# Designing an antibody against a DUF721 domain-containing protein

The target is a DUF721 domain-containing protein from a candidate division Zixibacteria bacterium: MAREPEKIGGLIAGYLDKLGFSSRLGKQEAVLHWSEIVGPRIAQETQAVRIDGDTLVVKVTQAAWRQQLSFLKGELLAKLDSKLEKGCIKDIRFI

The starting antibody Fv (heavy chain HC and light chain LC, each numbered sequentially) is: VH: EVQLQQSGPELEKPGASVKISCMASGYTSTDSDMNWVKQSNGKSLEWIGNINLSIGHTRYNQKFKDKATLTVDKSSSTAYMQLKSLTSEDSAVYYCARQRISFSGSNYFDYWGQGTSVTVSS VL: DIVMTQSPATLSVTPGDRVSLSCRASQSVKYYLHWYQQKSHESPRLLIKYATQSVIPSRFSGSGSGSDFTLSINSVEPEDVGVYYCQNSYSSVYTFGSGTKLEIK

Predicted complex (target, then binder):
């Protein structure tokens, strides 16, 4: 069974700030617009790097952050559901 | 309820060092940054830097990088700021202020300490 | 560093007045702008987070985004006397405005 192709486009990627996250986004938009989704403080220590299936892979600046942010995984999943198509990200992996 | 208790007033001579404490108490199950803010002349506010209370990772305003050193005692949730080579320009009230680490609201200071007055005599 | 410019420096008002305090950023801070109130001999306290979100239901409201922001007080009371600061938290260096002092005539 083939996966649906992911959308790619500068226009879609560029409208998040203008719309205030009022539009639903595909899961790849979490990678493209990570800092807008999590805000500047969290973005200083993290970077969303890819989607593996339904899992968002997030790189952190150092190992101690992996443990601290893992405590907040549920909060991140809830925020992603509010900003993206509901349920398209089911888990977070911090590397 | 979260409370931030700072150490008492300091009177120092030029060239000395001072170390100010800020102890967080109350409900603190969520990780936080402790920020330090200088208030000069009873009005002007300047961000000095912050330290993460769980990890000890620091960020500094470049202006204060050579003036202030931030540390934490993780077991007591107490942050410290040391000011070195004091001059009259360091005379101010210094505040600690909490910034939660969360994905929903981590970019503002929700609680402030009572302030610590530092006076550097001429 | 992003410079935050507040105006006016001092605002003298009569109780019951509706007033507006301005905060302008030298470049966009999006909505990462917060307002604090500091009364005489007290610590600052958070009034408005993220430009528009009131922390406590009150006579204070915030508006704006990007680089131009307003704090509004819909009916000033004597207990509102103090200094009001805006704060940028968008950049890696947090910066404050110089404050607007609110006083009663």
């Amino acid at each position: 069974m083939a996966r649906e192709p992911e959308k790619i486009g500068g226009l879609i990627a560029g409208y998040l700030d203008k719309l205030g996250f009022s539009s639903r986004l595909g899961k790849q938009e979490a990678v493209l617009h990570w800092s807008e989704i999590v805000g500047p403080r969290i973005a200083q220590e993290t970077q969303a790097v890819r989607i593996d299936g339904d899992t968002l892979v997030v790189k952190v600046t150092q190992a101690a952050w992996r443990q601290q942010l893992s405590f907040l995984k549920g909060e991140l999943l809830a925020k992603l559901d509010s900003k993206l198509e509901k349920g398209c990200i089911k888990d977070i992996r911090f590397i | 309820e979260v409370q931030l208790q700072q150490s008492g007033p300091e009177l120092e001579k030029p060239g000395a060092s001072v170390k100010i404490s800020c102890m967080a108490s109350g409900y603190t199950s969520t990780d936080s940054d402790m920020n330090w803010v200088k208030q000069s002349n009873g009005k002007s506010l300047e961000w000095i830097g912050n330290i993460n209370l769980s990890i000890g990772h620091t960020r500094y305003n470049q202006k204060f990088k050579d003036k202030a050193t931030l540390t934490v005692d993780k077991s007591s949730s107490t942050a410290y700021m040391q000011l070195k080579s004091l001059t009259s320009e360091d005379s101010a009230v210094y505040y600690c202020a909490r910034q939660r680490i969360s994905f929903s609201g981590s970019n503002y200071f929700d609680y402030w300490g009572q302030g610590t007055s530092v006076t550097v005599s001429s | 560093d992003i410079v935050m410019t507040q105006s006016p420096a001092t605002l003298s008002v009569t109780p019951g007045d509706r007033v507006s305090l301005s905060c302008r950023a030298s470049q966009s801070v999006k909505y990462y702008l917060h307002w604090y109130q500091q009364k005489s001999h007290e610590s600052p306290r958070l009034l408005i987070k993220y430009a528009t979100q009131s922390v406590i239901p009150s006579r204070f409201s915030g508006s704006g985004s990007g680089s131009d922001f307003t704090l509004s007080i819909n009916s000033v009371e004597p207990e509102d006397v103090g200094v009001y600061y805006c704060q940028n938290s968008y950049s890696s260096v947090y910066t404050f405005g110089s404050g607007t002092k609110l006083e009663i005539k």

All structures and binding changes here are computed predictions, unconfirmed by measurement.

## Heavy-chain loops facing the target's helices

Problem 1. The first trial takes the starting design as its template. HC p.Ser29Gly with HC p.Ile101Met would impair recognition of the target. True?

Solution. True, recognition is predicted to suffer. Position 29 in CDR-H1 makes no steady contact either way. In CDR-H3, Met101 keeps isoleucine's packing on target Arg41 and adds target Trp65. Nearby, however, HC Phe103 loses target Leu72 and its backbone hydrogen bond to target Lys79. The loop may sit less well, though neither mutation can be singled out.

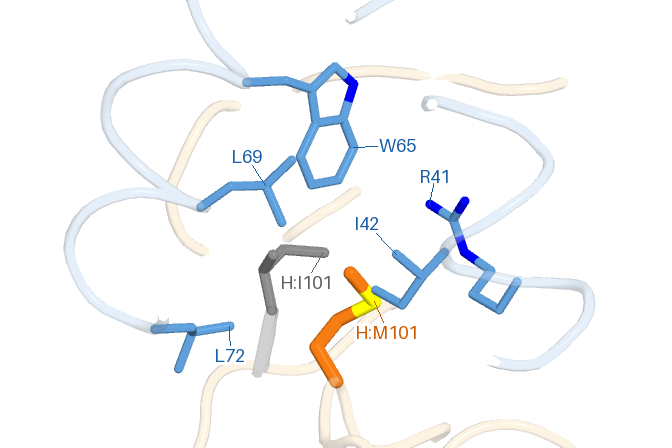
HC p.Ile101Met near target Arg41, Ile42 and Trp65, with the old side chain gray, the new one orange and target residues blue. In every panel, a dashed line is a polar contact in that particular model; some don't hold up in repeat predictions, and the text doesn't count them.

Problem 2. I need a binder at least as good as the template. Does HC p.Ile55Phe with HC p.Ile101Val clear that bar?

Solution. No, it is predicted to fall short. In CDR-H2, Ile55 rests on target Ala64, Trp65 and Gln68, whereas Phe55 lies against target Gln67 and Gln68. The shorter Val101 leaves target Arg41. The pose shifts, and HC Phe103 loses its backbone hydrogen bonds, suggesting that the altered shapes unseat the binder.

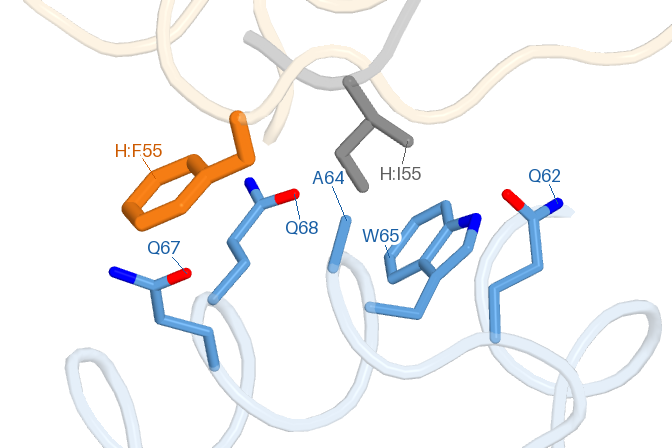
HC p.Ile55Phe beside target Ala64, Trp65, Gln67 and Gln68.

Problem 3. What consequence does HC p.Phe103Tyr have for binding?

Solution. Predicted binding becomes far weaker. Phe103 in CDR-H3 nestles among target Val38, Ile42, Leu72, Glu75 and Leu76, while its backbone hydrogen-bonds to target Glu75 and Lys79. The tyrosine variant has no reliable placement. This largely hydrophobic pocket probably lacks room or a partner for the added hydroxyl.

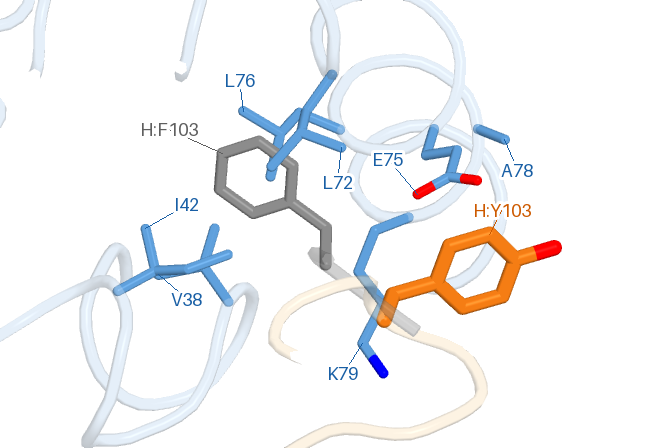
HC p.Phe103Tyr among target Val38, Ile42, Leu72 and Leu76.

Problem 4. Predict the direction in which HC p.His57Gln shifts affinity.

Solution. Upward; predicted affinity rises. His57 in CDR-H2 hydrogen-bonds to target Glu45. Gln57 keeps that bond, adds another to target Arg41 and packs against target Trp65. Its flexible amide can donate and accept at once, which plausibly suits these oppositely charged neighbours. This variant becomes the template.

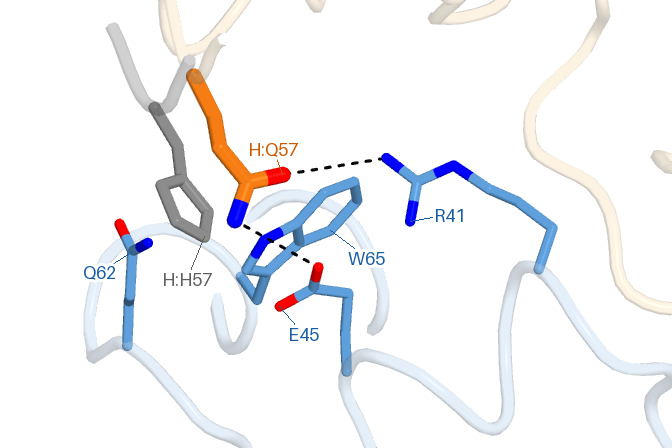
HC p.His57Gln with target Arg41, Glu45 and Trp65.

## Around target Trp65 and Leu72

Problem 5. HC p.Asn52Asp with HC p.Phe103Arg would impair recognition. True?

Solution. True, predicted recognition is severely impaired. In the template, Asn52 in CDR-H2 lies against target Trp65, and Phe103 fills its pocket, now also touching target Leu69. The variant cannot be placed with confidence. Burying a charge among hydrocarbon side chains is costly, so Arg103 is a likely cause, in keeping with the tyrosine result, but Asp52 may contribute.

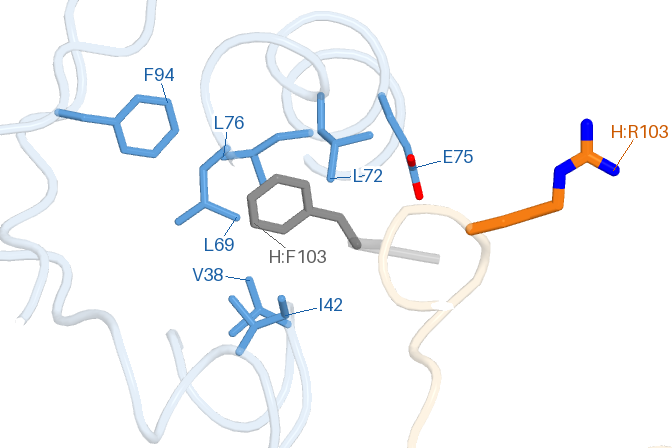
HC p.Phe103Arg, laid onto the template's pose, among target Val38, Ile42, Leu69 and Leu76.

Problem 6. Does HC p.Asp33Trp give a binder at least as good as the template?

Solution. No, it is predicted to fall far short. Asp33 in CDR-H1 forms a salt bridge with target Arg41. With tryptophan, no dependable pose emerges. The large, neutral ring cannot supply that charge pairing and may also crowd the site.

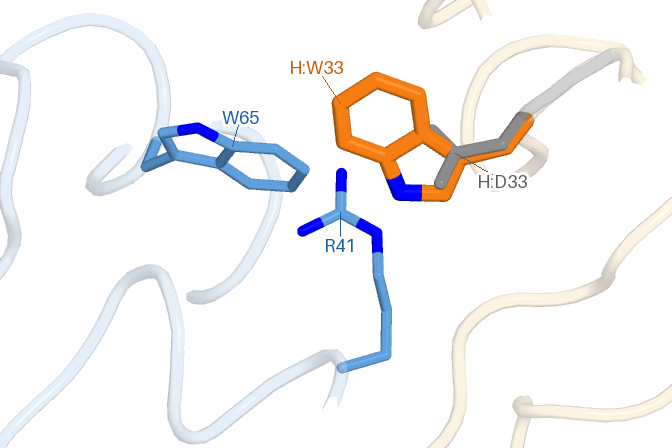
HC p.Asp33Trp, laid onto the template's pose, near target Arg41 and Trp65.

Problem 7. What does HC p.Ser102Trp do to binding?

Solution. Binding is expected to become much weaker. Ser102 in CDR-H3 only brushes target Ile42, Leu72 and Glu75, yet tryptophan leaves the pose uncertain. Light contact need not mean spare room: a bulky ring here may keep the adjacent HC Phe103 from settling into its pocket.

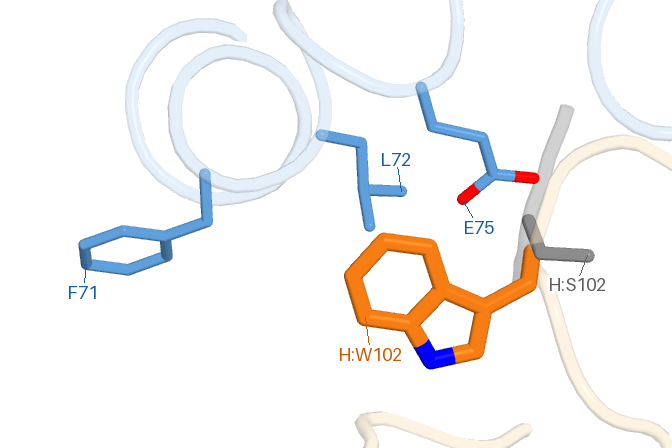
HC p.Ser102Trp, laid onto the template's pose, beside target Phe71, Leu72 and Glu75.

## Both chains around target Pro40 and Arg41

Problem 8. Predict which way HC p.Ile101Pro with LC p.Tyr32Arg moves affinity.

Solution. Downward; predicted affinity drops sharply. In the template, HC Ile101 packs on target Arg41 and Trp65, and LC Tyr32 in CDR-L1 covers target Gly39 and Pro40. The variant has no trustworthy pose. Proline could distort CDR-H3, and arginine replaces an aromatic face with a flexible, charged chain. Either or both may be responsible.

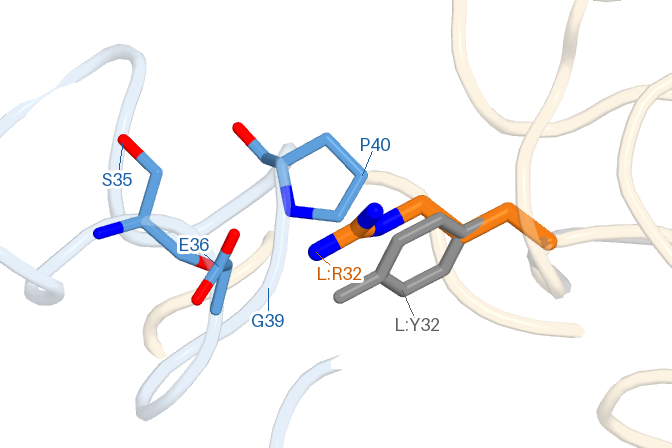
LC p.Tyr32Arg, laid onto the template's pose, near target Glu36, Gly39 and Pro40.

Problem 9. LC p.Ser91Ala would impair recognition. True?

Solution. Not true; predicted recognition stays about the same. Ser91 in CDR-L3 merely grazes target Gln44, and alanine makes no lasting contact. The hydroxyl apparently contributes little. The template keeps its serine.

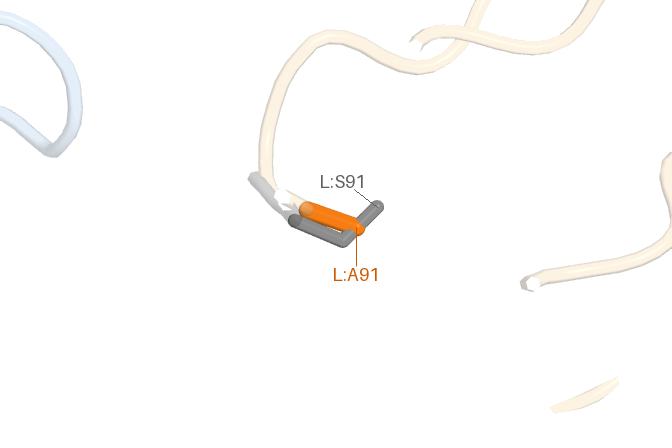
LC p.Ser91Ala, with no target residue close enough to be drawn.

Problem 10. I want to match the template or beat it. Does HC p.Asp31Ser with HC p.Asp33Glu manage that?

Solution. Yes, it is predicted to surpass it. In CDR-H1, Asp31 only skims target Trp65 and Gln68, whereas Ser31 packs against and hydrogen-bonds to that glutamine. Glu33 preserves the salt bridge to target Arg41 and also packs against it.

Elsewhere, HC Asn52 gains a hydrogen bond to target Gln68, HC Ser102 gains one to target Glu75, and HC Ile101 trades target Arg41 for Ile42. A longer acid and a small neutral neighbour may let the loops settle better, but their contributions cannot be separated. Both mutations enter the template.

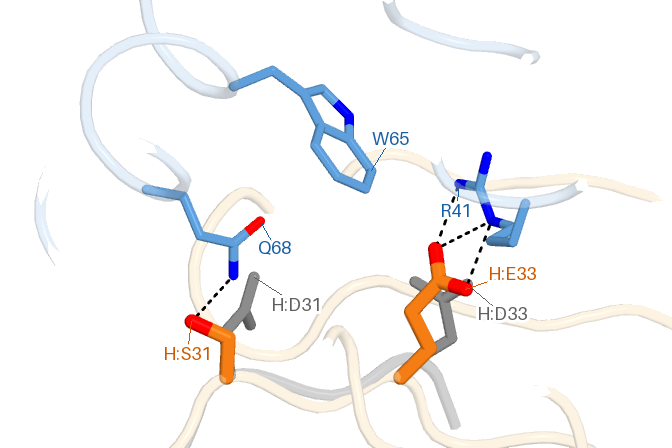
HC p.Asp31Ser and HC p.Asp33Glu with target Arg41, Trp65 and Gln68.

Problem 11. What consequence do LC p.Tyr31Phe and LC p.Tyr94Phe together have for binding?

Solution. Predicted binding becomes far weaker. Tyr31 in CDR-L1 has only a glancing contact with target Glu36, as does Tyr94 in CDR-L3 with target Arg41. Without the hydroxyls, neither ring touches the target steadily. Such small contact changes do not explain so large a loss.

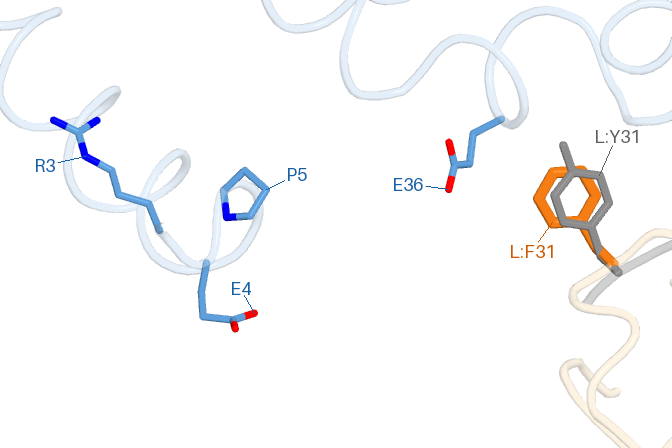
LC p.Tyr31Phe near target Arg3, Glu4, Pro5 and Glu36.

Problem 12. In which direction would you expect HC p.Asn107Glu to shift affinity?

Solution. Upward; computed affinity rises. In the template, Asn107 in CDR-H3 packs on target Pro40. Glu107 extends that packing to target Gly39 and hydrogen-bonds to the backbone of target Arg41. A carboxylate plausibly suits this spot, where backbone NH groups at the start of a helix need acceptors. HC Ser106 now packs on target Arg41, while HC Glu33 loses that packing but keeps its salt bridge. The mutation joins the template.

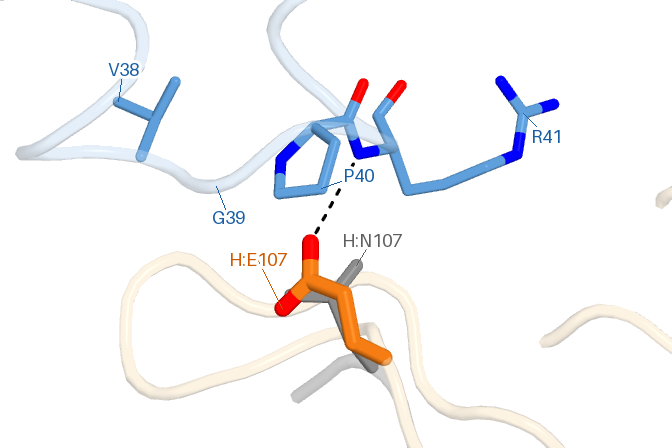
HC p.Asn107Glu beside target Gly39, Pro40 and Arg41.

Problem 13. LC p.Ser89Tyr with LC p.Tyr90Val would impair recognition. True?

Solution. True, recognition is predicted to decline. Both original CDR-L3 residues lightly touch target Pro40. Val90 loses that contact, while Tyr89 packs on target Pro40 and Arg41 and hydrogen-bonds to target Gln44. However, HC Gln57 loses its hydrogen bonds to target Arg41 and Glu45, and LC Tyr32 leaves target Gly39. The new contacts seem to come at the expense of more useful ones.

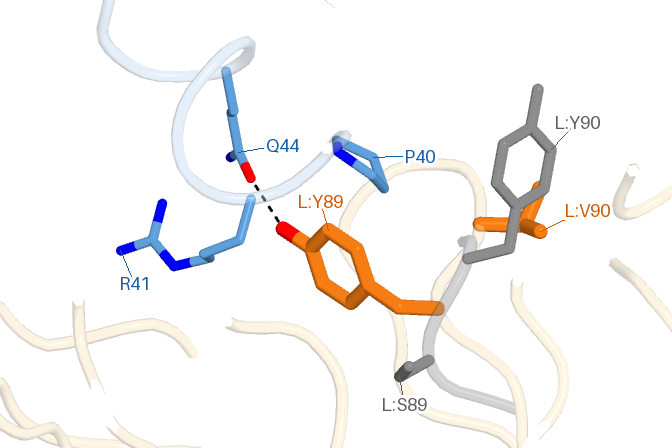
LC p.Ser89Tyr and LC p.Tyr90Val with target Pro40, Arg41 and Gln44.

## Contacts with target Glu75, Gln68 and Gly39

Problem 14. My binder must be no worse than the template. Does HC p.Ser102Phe qualify?

Solution. No, it is predicted to fall short. Ser102 hydrogen-bonds to target Glu75, whereas phenylalanine can only lean against it. HC Ser106 also loses its packing on target Arg41. Together with the tryptophan result, this suggests that the position suits a small polar side chain.

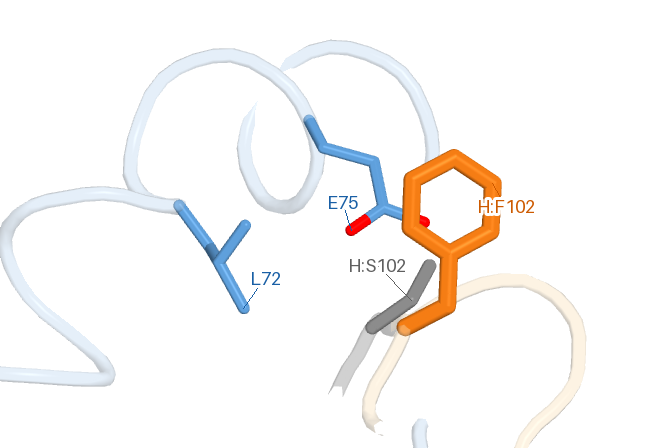
HC p.Ser102Phe beside target Leu72 and Glu75.

Problem 15. How do HC p.Ser31Thr and LC p.Tyr32Asp together affect binding?

Solution. Modelled binding becomes weaker. HC Thr31 packs on target Gln68, as serine does in the template. LC Asp32 retains target Pro40 but loses target Gly39. Removing the broad tyrosine ring is the more evident cost, although the two mutations are not tested separately. The template stands.

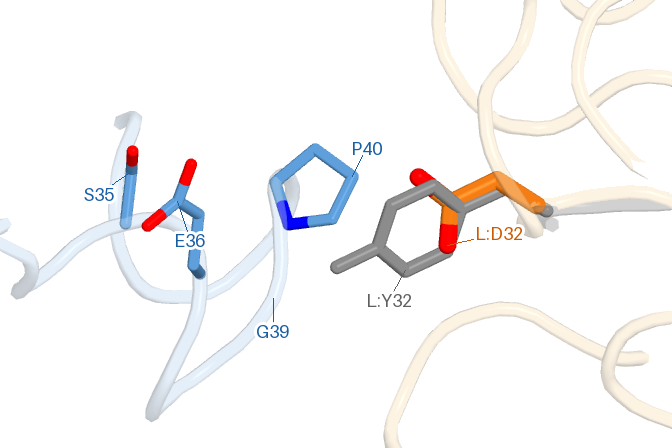
LC p.Tyr32Asp near target Glu36, Gly39 and Pro40.

## What the target wants from a binder

The best design comes from trial 12 and is predicted to bind far better than the start. It carries HC p.Asp31Ser, p.Asp33Glu, p.His57Gln and p.Asn107Glu, with the light chain unchanged.

Its sequence is: VH: EVQLQQSGPELEKPGASVKISCMASGYTSTSSEMNWVKQSNGKSLEWIGNINLSIGQTRYNQKFKDKATLTVDKSSSTAYMQLKSLTSEDSAVYYCARQRISFSGSEYFDYWGQGTSVTVSS VL: DIVMTQSPATLSVTPGDRVSLSCRASQSVKYYLHWYQQKSHESPRLLIKYATQSVIPSRFSGSGSGSDFTLSINSVEPEDVGVYYCQNSYSSVYTFGSGTKLEIK

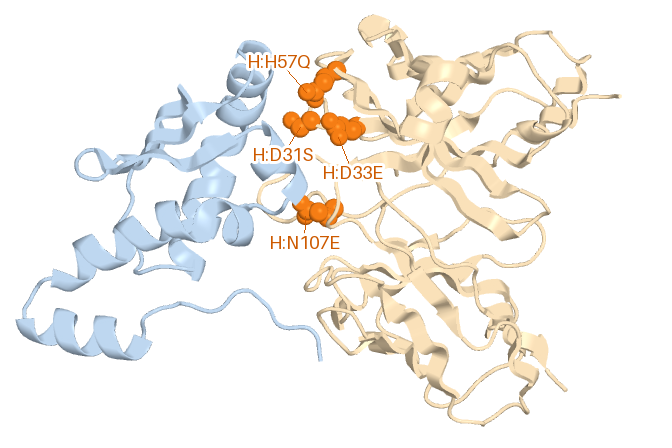
The final complex, with the target pale blue, the binder pale orange and side chains that differ from the start as orange spheres.

The predictions favor phenylalanine at HC 103, filling the target pocket of Val38, Ile42, Leu69, Leu72 and Leu76, with a small hydrogen-bonding serine beside it at HC 102. Around target Arg41, they favor an acid at HC 33 for the salt bridge, glutamate at HC 107 for the backbone, and glutamine at HC 57, which also reaches target Glu45 and Trp65.

The favored design packs isoleucines at HC 55 and 101 against target Trp65, meets target Gln68 with the neutral polar HC Ser31 and Asn52, and lays LC Tyr32 over target Gly39 and Pro40. Evidence for these positions comes only from paired mutations, so it is less certain.

The predictions disfavor a hydroxyl or charge in the HC 103 pocket, large rings at HC 102, tryptophan at HC 33, and removing the hydroxyls of LC Tyr31 and Tyr94 together. They also count against new contacts that displace the established heavy-chain hydrogen bonds.